# Notebook: a two-helix binder for a DUF47 domain-containing protein

The target was a DUF47 domain-containing protein from Candidatus Altarchaeales. The surface covered by the binder is helical and mixed in character. A nonpolar patch of F149, V153 and I211 lies near the C-terminal residue M218. Around it are acidic residues (D146, E159, E163, D164, D201, D204, D205, D212) and basic ones (K156, R167, R190, R194).

Target sequence: MGLNLNGVADKFIPRDVPFYELFEKQIENIVEGAETFEKFVNTNDRDEREKFLEQIIGIEDRGDQKRFEISKALAKTFVTPMDREDIMDIATSLDEILNYIHTAAKEINIYDVYSTEGIKKMVEKIMASIKELKEAIHLLKSKKYDEVFKHAVSAKTHENDVEDIYRKAVKEMFESKDLNENLGHYLKMREIYRHLSNTADKCDDVGTVLIDLSVKMM

The binder is a small protein that meets this surface with two helices and the loop between them. In the starting model, L17, F20 and L21 on helix 1 covered the nonpolar patch, while R10 and K14 reached the backbone at the target's C-terminal end. On helix 2, R51, K55, K58 and K59 faced target acids.

Starting binder: HHHHHHFTGRQQRKLDLLYFLIVFEFAQVRRLRRHARESRRHHDDGDDRDRLNRKARKKLRDIRHYARLMRQYLDEDEVRDLVREAAREV

This is the structural model for those sequences.
């Protein structure tokens, strides 16, 4: 033991894990994935789509690593800034957004369909929801739970908009005069619209997790 | 019943936010159920109706959860009355 007791204590005390910074890194990676996905749907060029899909795959791999890092940090940390269940709910619900973005991009690429206005508008609303979730996550460290709540509700509102766009796109599709001649194409389009609706549902799920946390902590 | 309660400003804010959430989700349930009825009239694909009903049920579960959080401050009858009031607002 040295005379500098603060220096000795630093060596034996595990470093505090900055869970708020881990969440912030997690959501920032998801925003990058969503931005890449927006670029992906806004091009019909096959080579550009392959490049953006490869970027999404890499971003999703990093997302898995960030979620795992949070799980590992929980195993090593005795005192946490919030309930361990809440930490895991945030981490896992956030990671689901990125998994669904990856699945949606993969399906669009495999089916090799042109982006419709419905696809572009749904992705735009998904991105808007994710940006609201980013704002909410960044407010956790400062404990501004009224603002967290507001941003989480806004994220859920964008999911509702995705549902409206989904309904309109599917209706227009089934009212197409060439439906019977192109049934295979329209089945692919419905699956893609469904994947995008499911992605928005994952954004809604994160909104619910953050609302639960904000009401608890207020 | 709830006029007998003395809530802190913090507790009242939580109750107001939970009530807003219940109204918000009921509005969405109403929209989803309307869309499910429209789907039956225009298209015989039960898959879309099932999807819309699943989403509505998810939102009803969220409502139940928010109501359960209100039980920290209110009794079961008070919460039930507020949930019914929220449903009427949409």

Every effect below rests on how a structure prediction model scored the interface; structures and outcomes alike were computed, and none was measured. Each mutant was compared with the incumbent, the best design so far.

## 1. K14L + L17V + R31H

Think of K14L + L17V + R31H as a predicted downgrade to binding; the incumbent stayed. All three positions are on helix 1. K14 had hydrogen-bonded to the backbone of V215 and M218, and L14 kept only nonpolar packing there. V17 still touched F149 but lost M218. R31 had paired with D164, whereas H31 made no steady contact. Lost polar and charged contacts probably contributed, though the swaps were not separated.

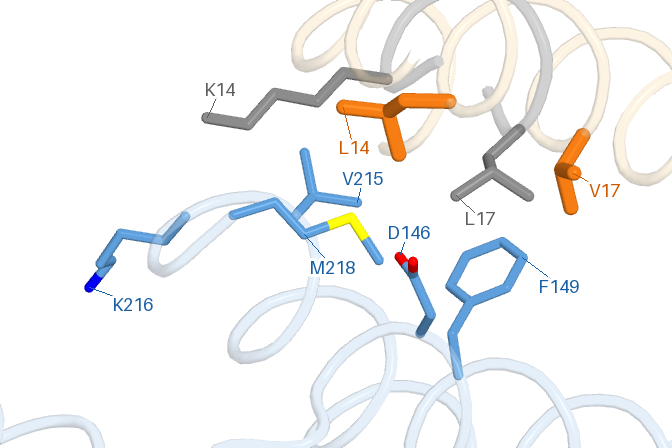
K14L + L17V, with the old side chains in gray, the new ones in orange and target residues D146, F149, V215, K216 and M218 in blue. Throughout, dashed lines are the polar contacts of just the one model drawn; the text goes by what most predictions agree on, which may be fewer bonds.

## 2. H35F + S39V + K59Q

H35F + S39V + K59Q, applied to this binder, was predicted to yield a binder about equivalent to the incumbent, which was kept. On helix 1, H35 had packed on R167, and F35 packed on both R167 and E163. Position 39 stayed at the edge of R167. On helix 2, K59 had bridged E159 and D204; Q59, without a charge, held neither. The added packing may have offset that loss, but the contacts cannot settle it.

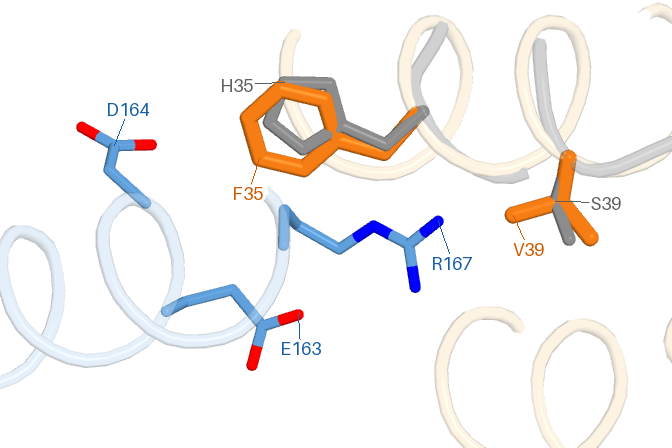
H35F + S39V beside target residues E163, D164 and R167.

## 3. R13H

Predicted affinity class for R13H: improved. This mutant became the incumbent. R13, near the start of helix 1, had formed a salt bridge with the target's D146. H13 kept a polar link, hydrogen-bonding to D146 and packing on it. On helix 2, D47 gained a salt bridge with R190 while D48 lost one with R167. Histidine evidently suited D146 in the model, but the contacts do not show why it outdid arginine.

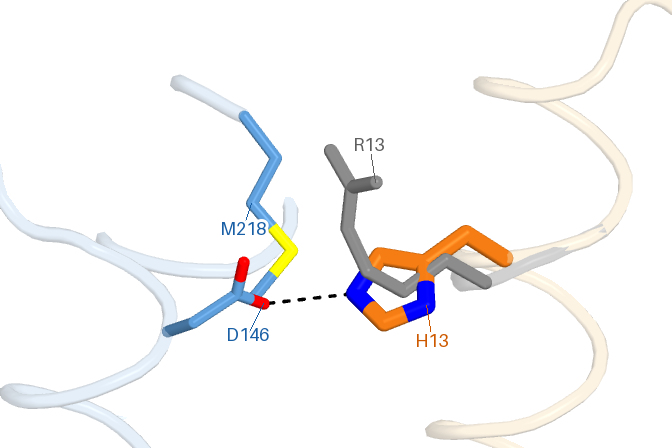
R13H beside target residues D146 and M218.

## 4. L17E + R31Y + K59I

L17E + R31Y + K59I was predicted to be highly unfavorable for binding, and the incumbent stayed. L17 had packed on F149 and M218, R31 had paired with D164, and K59 had bridged E159 and D204. The model could not place the new side chains reliably, so their contacts explain nothing. An acid at 17, facing a nonpolar patch, is a plausible culprit, but the trial did not isolate it.

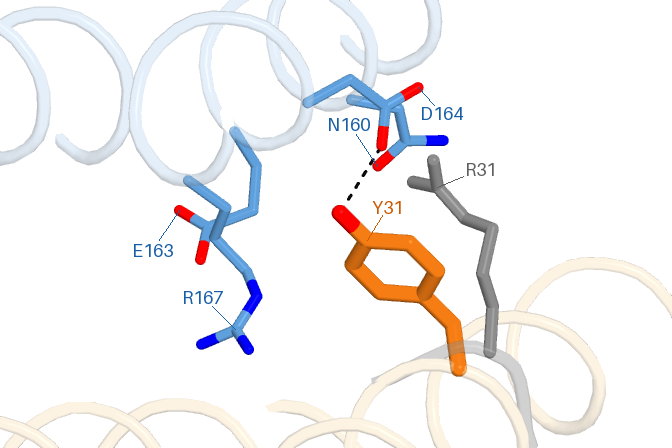
R31Y beside target residues N160, E163, D164 and R167.

## 5. R10K + L69A

Our model suggests that R10K + L69A does not appreciably affect recognition of the target; the incumbent was kept. K10, at the start of helix 1, still hydrogen-bonded to the backbone of M218 and packed on that residue, as R10 had. On helix 2, L69 had only grazed D212, and A69 made no steady contact. The likely reason is that lysine preserved arginine's positive charge and reach, while position 69 had little to lose.

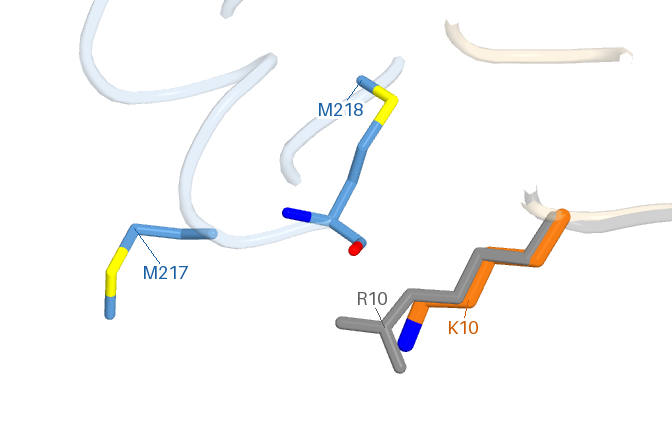
R10K beside target residues M217 and M218.

## 6. F20G + R51Q + K55S

With F20G + R51Q + K55S, the binder's predicted hold on the target was about unchanged, and the incumbent stayed. That was surprising. G20 lost the packing of F20 on F149 and V153. Q51 kept Y166 but gave up the salt bridge with E163 and the hydrogen bonds to Y166 and S197. S55 kept only a hydrogen bond to E163, where K55 had bridged E159, E163 and D201. Nearby, K59 gained a hydrogen bond to N160. The contacts do not account for so mild a result.

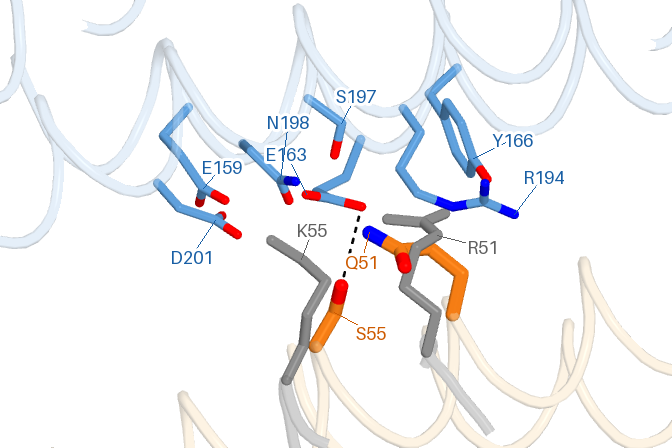
R51Q + K55S beside target residues E159, E163, Y166, R194, S197, N198 and D201.

## 7. D48Q + K59L

Think of D48Q + K59L as a predicted downgrade to binding; the incumbent was kept. Both positions are on helix 2. D48 had made slight contact with Y166 and R167, and Q48 packed on Y166 and V170. K59 had bridged E159 and D204, but L59 held nothing steadily. A nonpolar side chain cannot replace a lysine's charge beside acids, which probably mattered here, though D48Q may have contributed.

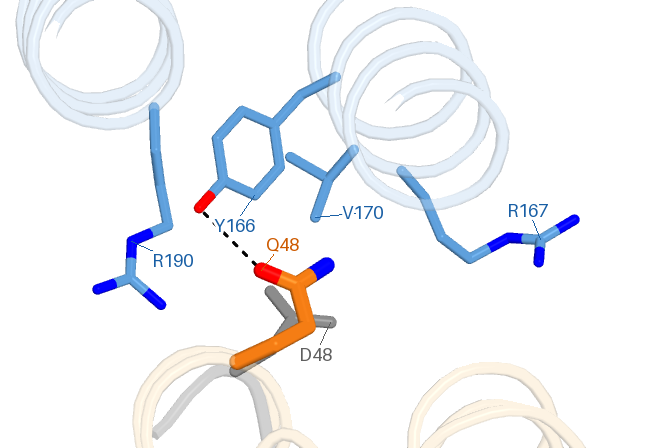
D48Q beside target residues Y166, R167, V170 and R190.

## 8. R10K + F20M + R51I

R10K + F20M + R51I, applied to this binder, was predicted to yield a looser binder of the target, so the incumbent stayed. K10 kept the contacts of R10 with M218. M20 lost the packing of F20 on F149 and V153. I51 packed on R194 but lost the salt bridge with E163 and the hydrogen bonds to Y166 and S197. An isoleucine cannot make those polar contacts, a likely part of the cost.

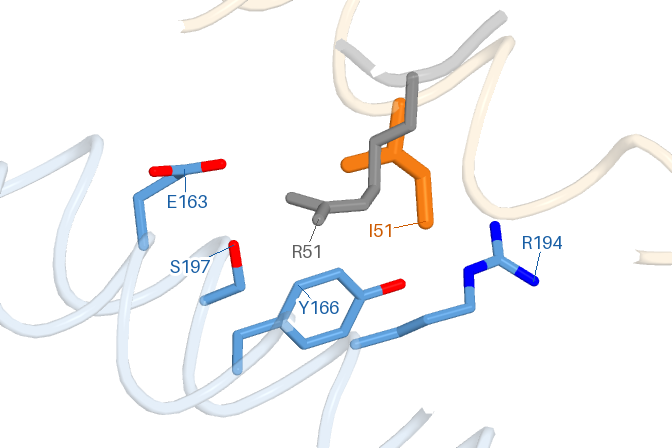
R51I beside target residues E163, Y166, R194 and S197.

## 9. L17A + Q28R

Predicted affinity class for L17A + Q28R: improved. This mutant became the incumbent, now carrying R13H + L17A + Q28R. Both new swaps are on helix 1. A17 still packed on F149 and M218 despite its smaller size. Q28 had hydrogen-bonded to N160; R28 kept that bond and added salt bridges with E159 and D204, although it also sat near the like-charged K156. The new pairing with acids is a reasonable explanation, but the swaps were not tested apart.

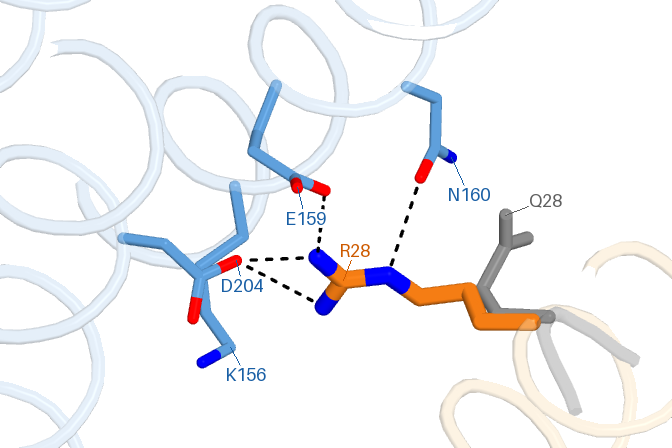
Q28R beside target residues K156, E159, N160 and D204.

## 10. R10Q + L21R + L52I

R10Q + L21R + L52I was predicted to be highly unfavorable for binding; the incumbent was kept. Q10 still packed on M218 but lost the hydrogen bond to its backbone. L21 had packed on F149 and I211, whereas R21 packed only on V153. On helix 2, L52 had lightly touched E163, and I52 made no steady contact. Placing a charge in the nonpolar patch was probably costly, though the mutant combined three changes.

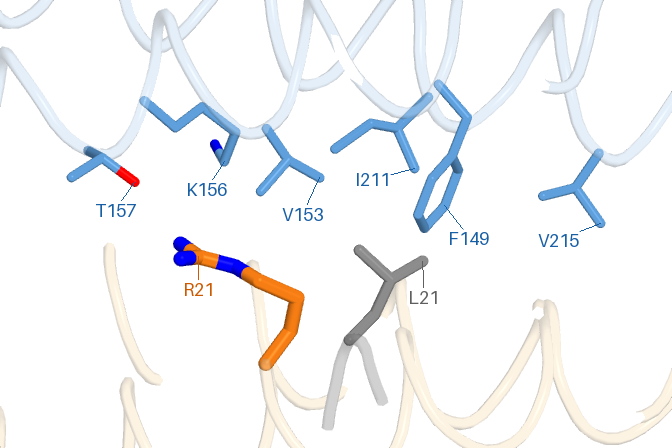
L21R beside target residues F149, V153, K156, T157, I211 and V215.

## 11. H35K + D48E + Y66N

Our model suggests that H35K + D48E + Y66N leaves recognition of the target about unaffected, and the incumbent stayed. K35 kept packing on R167 and added a salt bridge with D164. E48 hydrogen-bonded to Y166 and paired with R194, where D48 had barely reached Y166. Further along helix 2, Y66 had packed on I211, but N66 only brushed D212. The gains in charge pairing may have been balanced by that lost packing.

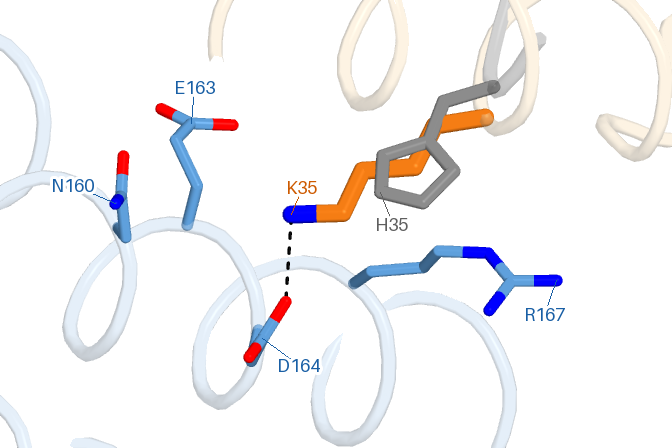
H35K beside target residues N160, E163, D164 and R167.

## 12. D48E

With D48E, the binder's predicted hold on the target was about unchanged; the incumbent was kept. This trial isolated one swap from the previous mutant. E48 again hydrogen-bonded to Y166, packed on it and paired with R194, while the binder's R51 came close to the like-charged R194. That crowding may have offset the new contacts.

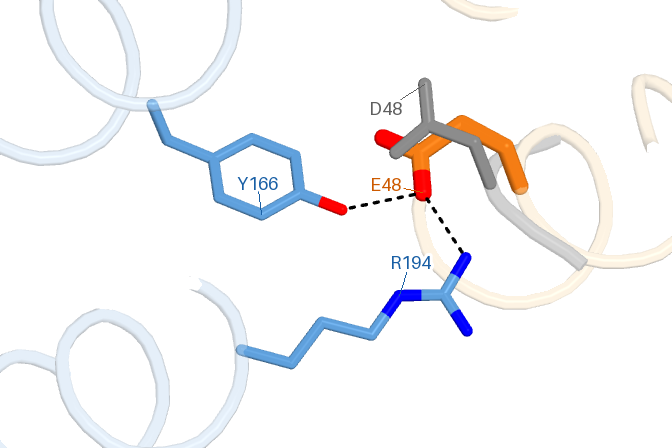
D48E beside target residues Y166 and R194.

## 13. F24L + R51E

Think of F24L + R51E as a predicted downgrade to binding; the incumbent stayed. On helix 1, F24 had packed on V153, K156 and T157, while L24 only grazed V153. On helix 2, R51 had paired with E163 and hydrogen-bonded to Y166 and S197; E51 packed on R194 instead. K55 also lost its salt bridges with E159 and D201. Reversing the charge at 51 near target acids probably hurt, but the smaller side chain at 24 may have too.

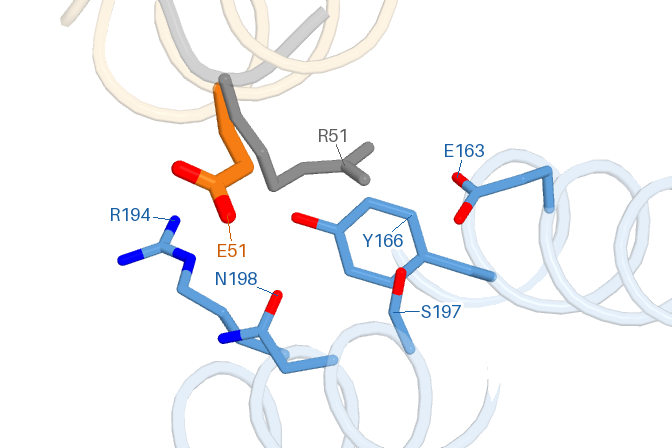
R51E beside target residues E163, Y166, R194, S197 and N198.

## 14. R57Q

R57Q, applied to this binder, was predicted to yield a binder about equivalent to the incumbent, which was kept. On helix 2, neither R57 nor Q57 made a steady contact with the target. With no partner nearby, the loss of a positive charge had little to disturb.

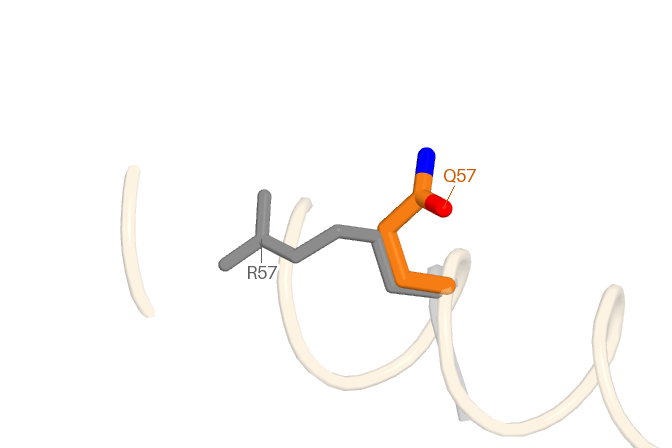
R57Q, with no target residue close enough to be drawn.

## 15. R10W + L21W + E38Q

Predicted affinity class for R10W + L21W + E38Q: severely compromised. The incumbent stayed. W10 lost R10's contacts with M218. W21 kept F149 and I211 and added V153 and K156, while neighboring F20 lost V153. Q38 held R167 by a hydrogen bond instead of E38's salt bridge. Tryptophan's bulk at 21 may have disturbed the fit, but losses at 10 and 38 came with it.

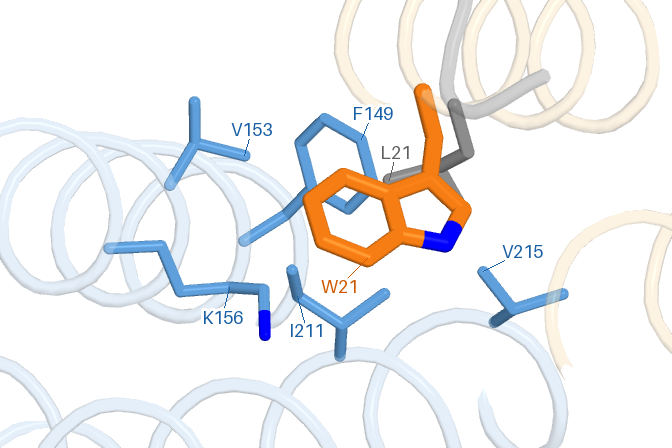
L21W beside target residues F149, V153, K156, I211 and V215.

## 16. R31Y + K55R + H65N

R31Y + K55R + H65N was predicted to be favorable for binding, and this mutant became the incumbent. On helix 1, Y31 replaced R31's salt bridge with hydrogen bonds to D164 and to the backbone of N160, while packing on E163. On helix 2, R55 kept the salt bridges with E159 and E163 and added hydrogen bonds to S197 and N198. It packed on D201 rather than pairing with it. N65 only grazed D212, where H65 had hydrogen-bonded. The broader polar contacts at 31 and 55 probably outweighed that loss, but their shares are unknown.

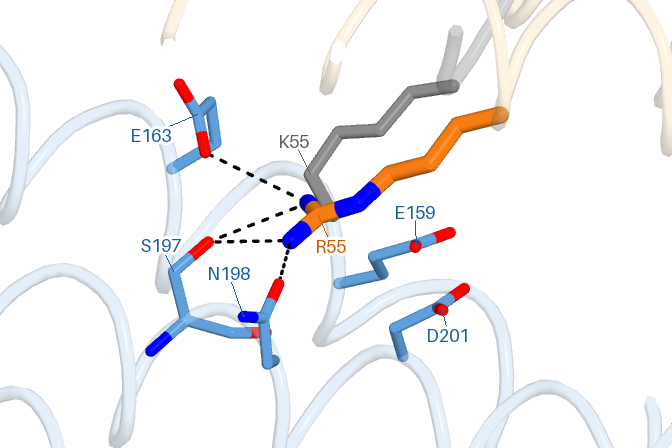
K55R beside target residues E159, E163, S197, N198 and D201.

## The best design

The last mutant was the best overall, carrying R13H + L17A + Q28R + R31Y + K55R + H65N. It was predicted to bind far better than the starting design.

Final binder: HHHHHHFTGRQQHKLDALYFLIVFEFARVRYLRRHARESRRHHDDGDDRDRLNRRARKKLRDIRNYARLMRQYLDEDEVRDLVREAAREV

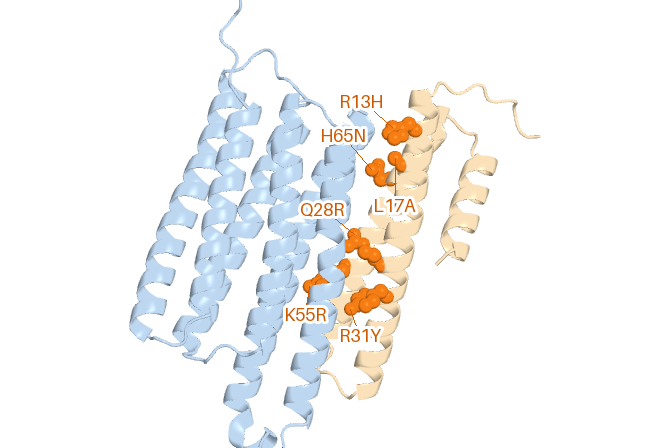
The whole final complex, with the target in pale blue, the binder in pale orange and the side chains that differ from the start as orange spheres.

## What this target wants from a binder

The predictions favor a helix 1 with a nonpolar face toward F149, V153 and I211. Leucine at 21 is the safest choice tried: mutants with arginine or tryptophan there fared far worse, though always alongside other swaps. Alanine at 17 appeared in an improved mutant, so that spot does not seem to need bulk; glutamate there is best avoided. Phenylalanine at 20 and 24 packs well, but the evidence at 20 is mixed, since a mutant with glycine held level.

At the C-terminal end of the target, position 10 favors a long, positively charged side chain that can reach the backbone of M218. Lysine served about as well as arginine in one mutant. Histidine at 13, facing D146, has the clearest support because it was tested alone.

The acids E159, E163, D201 and D204 call for positive charge. Arginine at 28 and 55 fits that pattern, and keeping arginine at 51 is prudent, though a mutant with glutamine there held level. Lysine at 59 is also sensible: its nonpolar replacements came in weaker mutants, while glutamine was tolerated in one. Tyrosine at 31 can serve D164 and N160, but its result depended on the accompanying swaps.

Opposite R167, R190 and R194, acids at 38, 44, 45, 47 and 48 suit the surface. At 48, aspartate and glutamate were predicted to be nearly interchangeable. Position 57 offers little leverage. Above all, the predictions advise against putting charge into the nonpolar patch or removing charge that faces an opposite partner without a polar replacement.